Researcher: The target is the bacterial heat shock protein Hsp20: MEDFDPANKIVLVHGIISDKIGKLIDYSEKMKRSISETSIPLMDIIDTGENLEIFAELPGVKLDDFNVLLYEEYLIIEGNKIADKPDCKVTFFRMERTFTPFRRIVRLPHEVDESDISAKLKDGVLIIKIKRK

The starting minibinder is: MKYDELLERIKKIYKKAVKVIQENSSLKVLKELKKEVEEVIEELKKIRPIGNVEGNGISKLLRAAIIGYELIVEILDEMIEYLEEEEKQ

A model of the two together, with the target as the first chain:
């Protein structure tokens, strides 16, 4: 094949970016919006000797609305708490609940065995157990 | 590398790839970009989603992005090969 065409390569790169890479970037930019509340979710990290256990408060957050990521020594909990829309016209008298994107990045205090990780959401608390190395 | 730094590098490198390919950059610039894209691929592979929803959500986004950067490496390889053959003539 001798048909090298620079314009064709430009079209391919733009297609790749919009279809594959851009979606990850858009997702990541959404998660940055909750900058003013850097302490959310509130969490505890404990060492039980055998495991590192993380308890993160995610009241009203559904399983499909957040992700937990592990990257190097960092644990990332990020997502969006979505408000249910009323199905009728309503008057608001007080609106104090937070329905904004959240992201919390924490450095784990110990090396962990990434092959033995569990996560469970119960009663608005995310419980992550990671075996220690 | 810190996670925030990785996210910024991902954005920087894809923008650089578009510019470098559009401008028909030199062999040296193409080879430098290829190394940078390969590094992004390796860092993206280090991100481990935790949970039982395989093939959905963030895992799909990460895999798609890795494939996207791998395809960019293939495009760069073709451009590099073309320029190297021109230099031999």
């Amino acid at each position: 094949m001798e048909d090298f065409d620079p314009a064709n390569k430009i079209v391919l790169v733009h297609g790749i970016i919009s279809d594959k890479i851009g979606k990850l970037i858009d997702y990541s930019e959404k998660m940055k919006r909750s900058i003013s509340e850097t302490s959310i979710p509130l969490m505890d990290i404990i060492d039980t000797g055998e495991n590192l256990e993380i308890f993160a408060e995610l009241p009203g957050v559904k399983l499909d609305d957040f992700n937990v990521l592990l990257y190097e020594e960092y644990l990332i909990i990020e997502g969006n708490k979505i408000a249910d829309k009323p199905d009728c016209k309503v008057t608001f008298f007080r609106m104090e609940r937070t329905f904004t994107p959240f992201r919390r990045i924490v450095r784990l205090p110990h090396e962990v065995d990434e092959s033995d990780i569990s996560a469970k959401l119960k009663d608005g608390v995310l419980i992550i157990k990671i075996k220690r190395k | 590398m810190k996670y925030d730094e990785l996210l910024e590098r991902i954005k920087k490198i894809y923008k650089k790839a578009v510019k470098v390919i559009q401008e028909n950059s030199s062999l040296k610039v193409l080879k430098e970009l290829k190394k940078e894209v390969e590094e992004v691929i390796e860092e993206l592979k280090k991100i481990r989603p935790i949970g039982n929803v395989e093939g959905n959500g963030i895992s799909k986004l990460l895999r798609a992005a890795i494939i996207g950067y791998e395809l960019i490496v293939e495009i760069l390889d073709e451009m590099i090969e073309y320029l190297e053959e021109e230099e031999k003539q």

Where does it sit?

Modeller: Binder helices 1 and 3 lie against the target's helical stretch from K9 to K32, while a binder loop pairs with the target strand at V68 and L70. Every structure and outcome here is an in silico prediction, not a measurement.

Researcher: The first step is K11->I, I47->F, I58->Q and I72->W. K11 forms a salt bridge with target E29; the isoleucines touch target L69 and Y71, Y27 and L69, and I16, respectively.

Modeller: The calculation strongly disfavors it, and no reliable pose emerges. Lost charge pairing, added bulk or a polar group in a hydrophobic patch could each contribute.

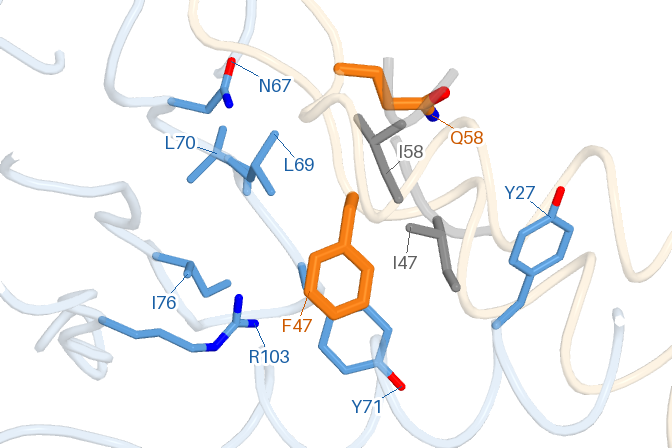
I47->F and I58->Q near target Y27, L69 and Y71, with old side chains gray, new ones orange and target residues blue. These views use one predicted model apiece and draw its polar contacts as dashes; the discussion ignores those that don't recur across predictions.

Researcher: What about M1->L, L6->Q, E43->D and L61->Y? M1 grazes the target, L6 and E43 contact target Y71, and L61 meets target K23 and Y27.

Modeller: This underperforms badly in silico, with no dependable placement. Weakening two contacts to target Y71 at once may be costly.

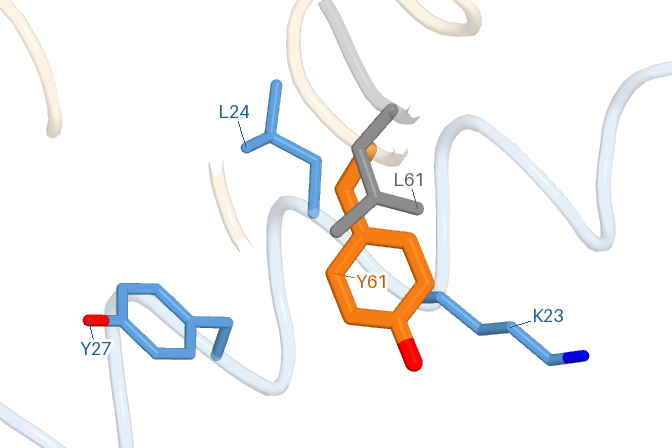
L61->Y beside target K23, L24 and Y27.

Researcher: Next come I21->Y, Q22->M, I58->F and M79->I. The old residues touch target K9 and V13, I10, Y27 and L69, and F4, respectively.

Modeller: They are disfavored. F58 adds target L24, but Y21 and I79 shift to target I10 and M22 has no stable partner. The rearranged helical contacts may be responsible.

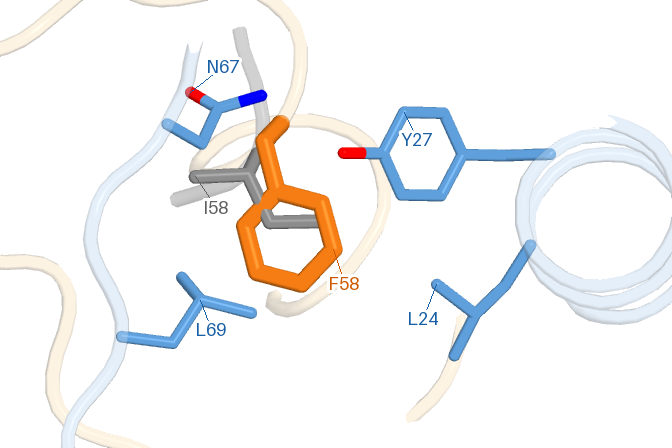
I58->F among target L24, Y27, N67 and L69.

Researcher: And L7->M with I50->Y? L7 skims target S28, while I50 nestles against target V68, L70 and I117.

Modeller: The pair underperforms. M7 rests on target S28. Y50 keeps the backbone bond to target V68 but packs against I117, S118 and A119, so its ring may fit the hydrophobic groove poorly.

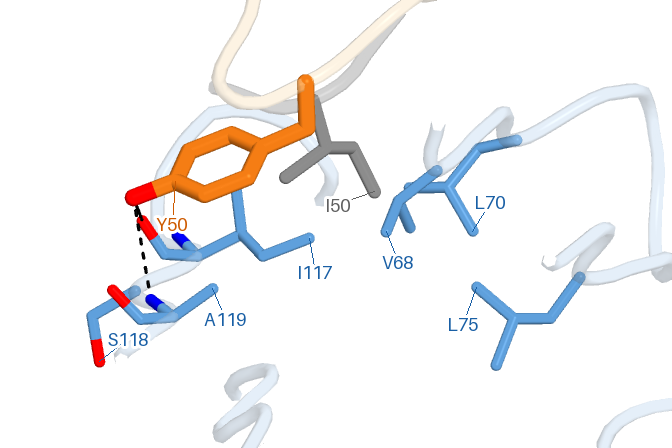
I50->Y near target V68, L70, I117 and A119.

Researcher: Suppose L7->M accompanies R48->K. R48 has a backbone bond to target L70 and a salt bridge to target E114.

Modeller: The calculation is indifferent, so the parent sequence stays. K48 keeps the backbone bond without the salt bridge, which seems dispensable. M7 appears tolerated, pointing to Y50 as the previous step's problem.

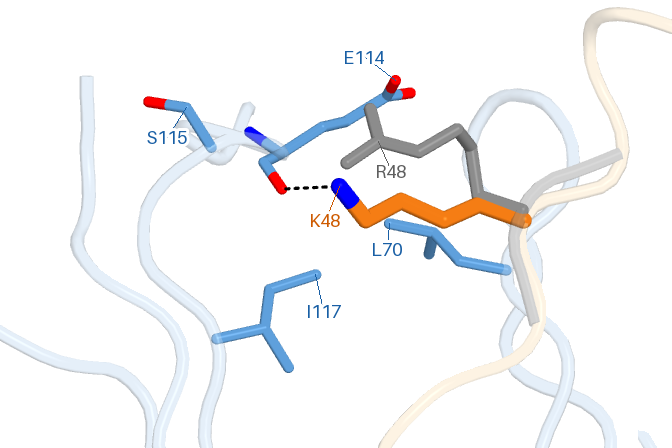
R48->K beside target L70 and E114.

Researcher: How about K2->R, L7->F, I21->R and M79->I? The originals touch target Y74, S28 lightly, K9 and V13, and F4, respectively.

Modeller: They come out level and are not kept. R2 loosens its contact, F7 gains target L24, R21 moves to target H14 and I79 to target K9. Gains and losses may cancel.

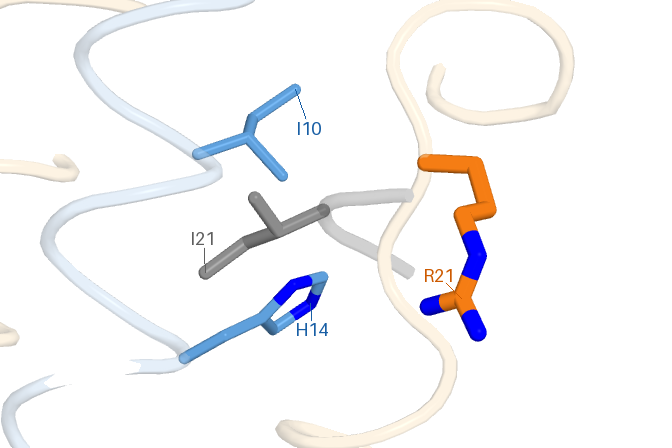
I21->R near target I10 and H14, with the old binder laid onto the new pose.

Researcher: Take R48->Q, I50->M, Y69->N and M79->A. The first two pair with the target strand, Y69 covers target I21, and M79 meets target F4.

Modeller: That set is heavily disfavored and yields no trustworthy pose. Shrinking two hydrophobic side chains while altering the loop plausibly removes too much packing.

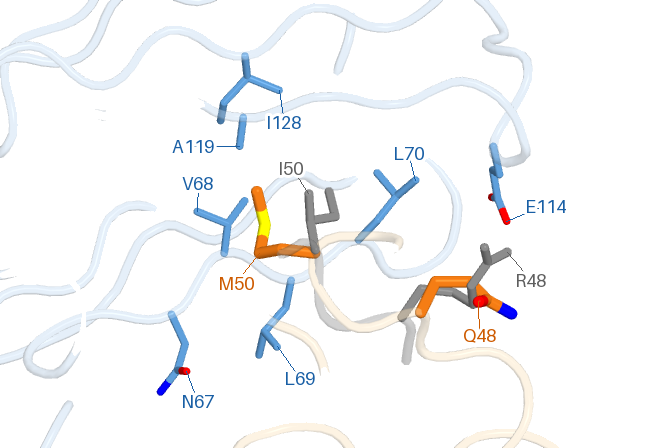
I50->M and R48->Q near target V68, L70 and E114, with the variant laid onto the parent's pose.

Researcher: What of A64->I and G68->F? A64 sits against target K20, and G68 brushes target I16, K20 and I21.

Modeller: They underperform by a wide margin, leaving the pose uncertain. Helix 3 runs close to the target here, probably too close for this much bulk.

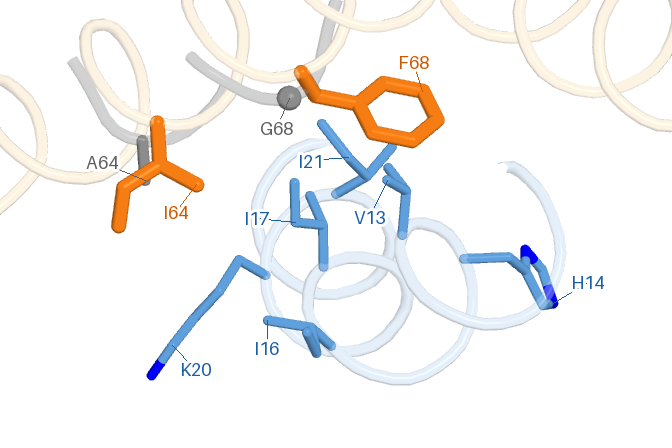
G68->F and A64->I facing target I16, I17, K20 and I21.

Researcher: Now I47->Y and E78->K. I47 lies on target L69 and Y71, and E78 pairs with target K9.

Modeller: The calculation disfavors this sharply and finds no convincing complex. K78 could repel target K9, and Y47 could crowd the strand.

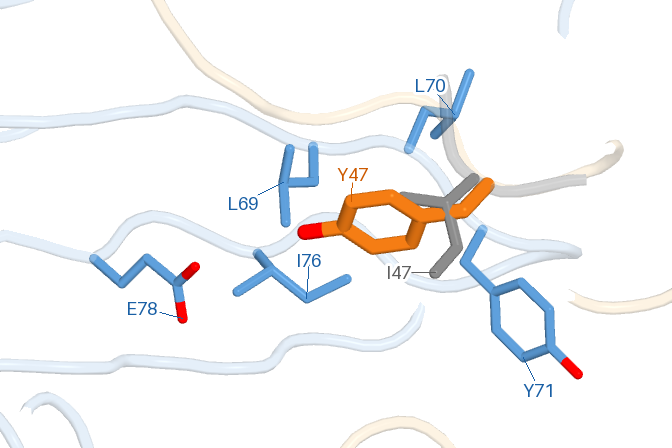
I47->Y near target L69, Y71 and I76, with the variant laid onto the parent's pose.

Researcher: Consider E8->D and Y69->F. E8 pairs with target K32 but lies near target E29; Y69 touches target I21.

Modeller: This is favored and becomes the parent sequence. D8 keeps the salt bridge while clearing target E29, F69 still covers target I21, and binder D4 now pairs with target R103. Reduced repulsion may help, as may dropping a hydroxyl beside a hydrophobic residue.

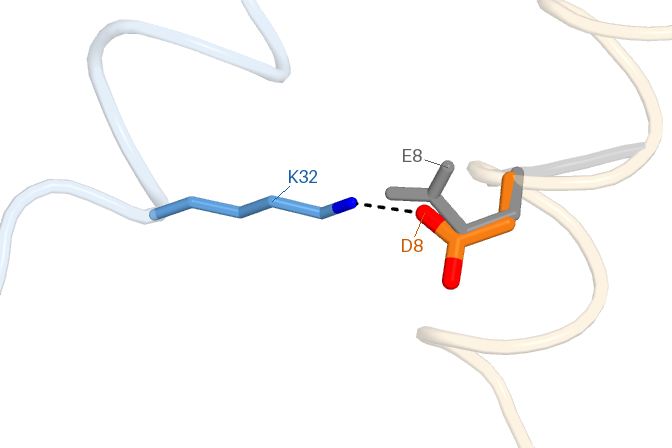
E8->D beside target K32.

Researcher: From there, L7->K, I58->F, A64->G and I67->S? L7 now touches target S28 and K32, I58 target Y27 and L69, and the other two target K20.

Modeller: It underperforms severely. F58 reaches target L24, and K7 pairs with target E78 but approaches R103, a like charge. G64 and S67 nearly lose target K20 and may also destabilize helix 3.

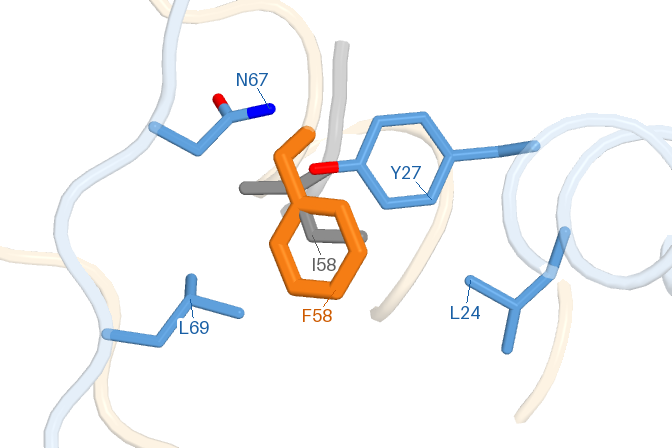
I58->F against target L24, Y27, N67 and L69.

Researcher: And Y14->F, N52->P, I58->F and L61->M? Y14 touches target I17, I21 and I25 and hydrogen-bonds to S18. N52 has no lasting partner, while I58 and L61 flank target Y27.

Modeller: These outperform the parent sequence in silico, and all carry forward. F14 retains target I21 and I25, P52 gains target L63, F66 and A119, and both F58 and M61 reach target L24. Broader hydrophobic packing is the likely reason, though F58 also appeared in two disfavored steps and cannot claim the credit.

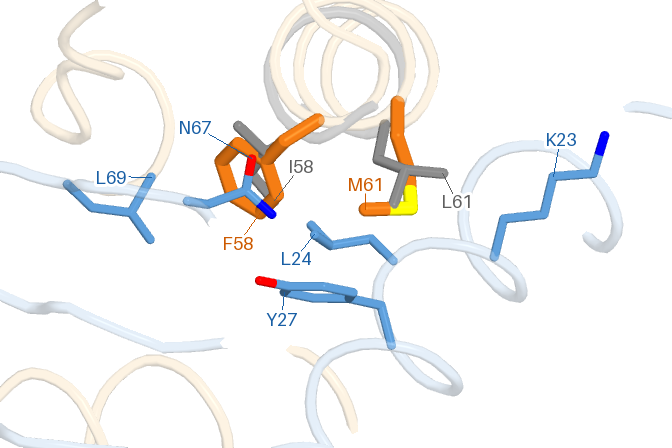
I58->F and L61->M around target K23, L24, Y27 and L69.

Researcher: What about L7->P, V18->L, F58->Y and M79->E? They currently touch target S28, V13, the L24 and Y27 patch, and F4, respectively.

Modeller: The result is disfavored. E79 trades target F4 for a salt bridge with K9, and the others keep their partners. Contacts explain little here, though proline may distort helix 1.

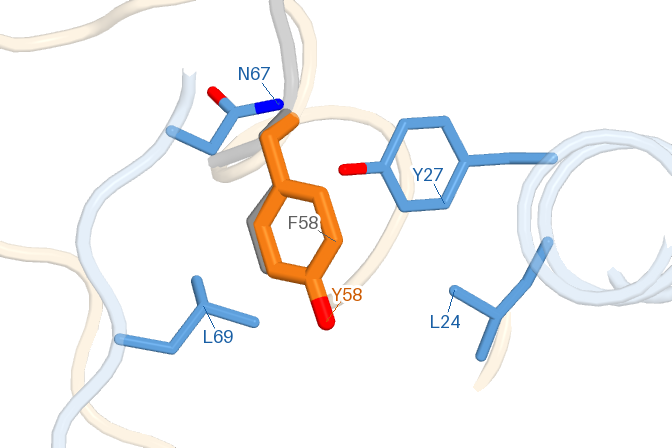
F58->Y among target L24, Y27, N67 and L69.

Researcher: Then K11->Q, E43->V, R48->F and M61->L? K11 pairs with target E29, E43 hydrogen-bonds to target Y71, R48 binds target L70 through its backbone, and M61 spans target K23, L24 and Y27.

Modeller: This step is strongly disfavored. F48 keeps the backbone bond, but Q11 loses the salt bridge, V43 the hydrogen bond and L61 target Y27. The losses probably add up.

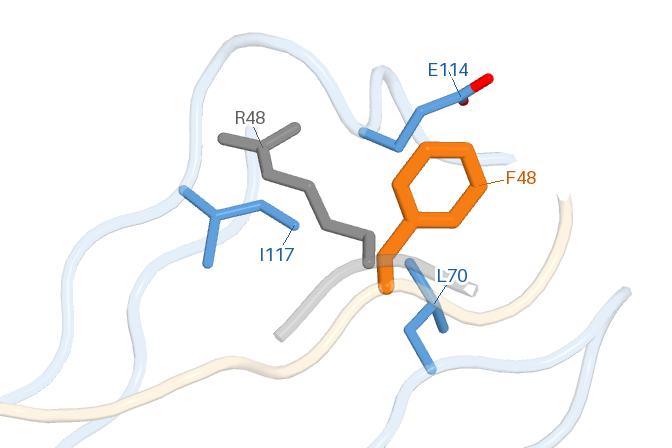
R48->F near target L70, E114 and I117.

Researcher: How do Y3->E, L6->F, R48->H and I75->V fare? Y3 covers target L69, Y71 and I76, L6 touches target Y71, R48 target L70, and I75 target K9.

Modeller: They fall far behind in silico, with no credible pose. Replacing an aromatic ring with a charge on that hydrophobic strand face is one plausible cause.

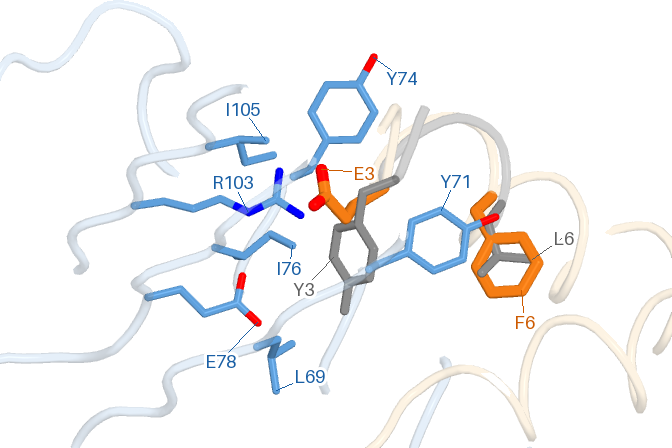
Y3->E and L6->F near target L69, Y71 and I76, with the variant laid onto the parent's pose.

Researcher: Take M1->D, D4->N, K11->M and M79->L. M1 hardly contacts the target, D4 and K11 pair with target R103 and E29, and M79 meets target F4.

Modeller: The calculation disfavors them. D1 gains target Y74 and I105, and L79 adds target K9. N4 and M11 still touch their partners but cannot form salt bridges, which may outweigh those gains.

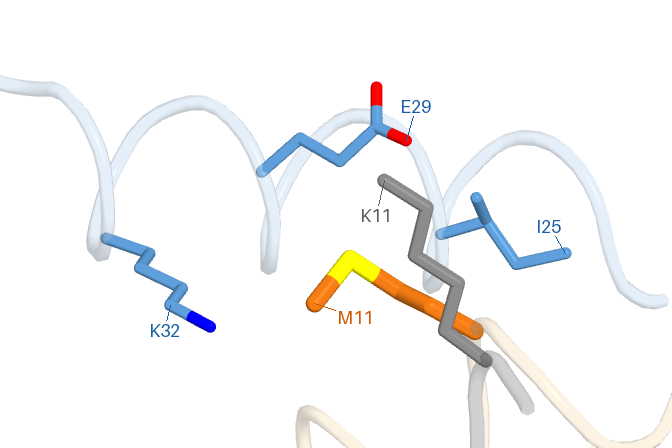
K11->M near target I25, E29 and K32.

Researcher: And F14->N with A64->N? F14 lies on target S18, I21 and I25, and A64 on target K20.

Modeller: Neither favored nor disfavored, so the parent sequence stands. N14 shifts to target I17 and N64 only skims target K20. Binder I10 picks up target I25, perhaps compensating for the missing ring.

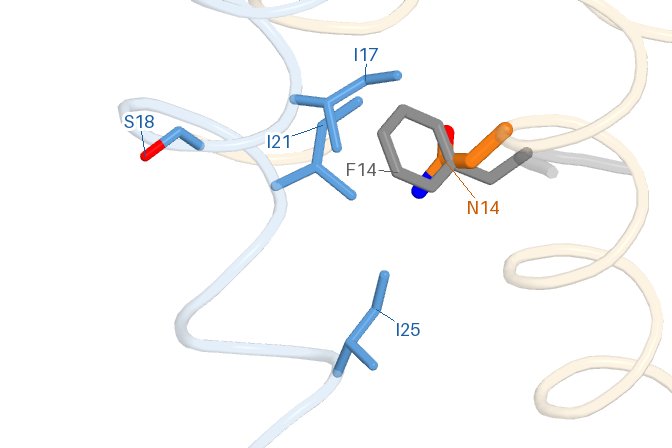
F14->N near target I17, S18, I21 and I25.

Researcher: Which design is best overall?

Modeller: The one combining E8->D, Y14->F, N52->P, I58->F, L61->M and Y69->F. It outperforms the start in silico and has a confidently predicted interface: MKYDELLDRIKKIFKKAVKVIQENSSLKVLKELKKEVEEVIEELKKIRPIGPVEGNGFSKMLRAAIIGFELIVEILDEMIEYLEEEEKQ

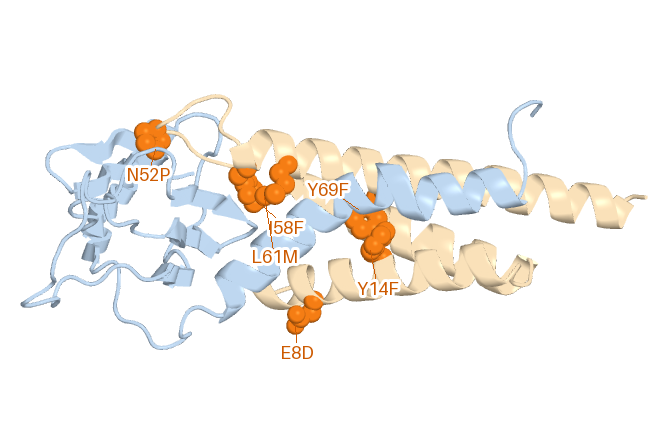
The final complex, with the target pale blue, the binder pale orange and side chains that differ from the start as orange spheres.

Researcher: So what does this target want?

Modeller: The predictions favor hydrophobic cover on both its strands and its helices, though grouped mutations leave individual credit uncertain. Binder Y3, L6 and I47 cover the target's L69 and Y71 face. Binder positions 48 and 50 pair with the strand through their backbones, with arginine or lysine at 48, isoleucine at 50 and proline nearby at 52. Binder F58 and M61 pack around target L24 and Y27, and F69 on target I21, while position 14 seems more forgiving.

Complementary charges border this packing: binder D4, D8 and K11 face target R103, K32 and E29. The predictions argue against removing those pairs, enlarging isoleucines 47 and 50 to aromatics, adding bulk at 64 and 68 together, or making hydrophobic anchors such as 3, 58 and 69 polar.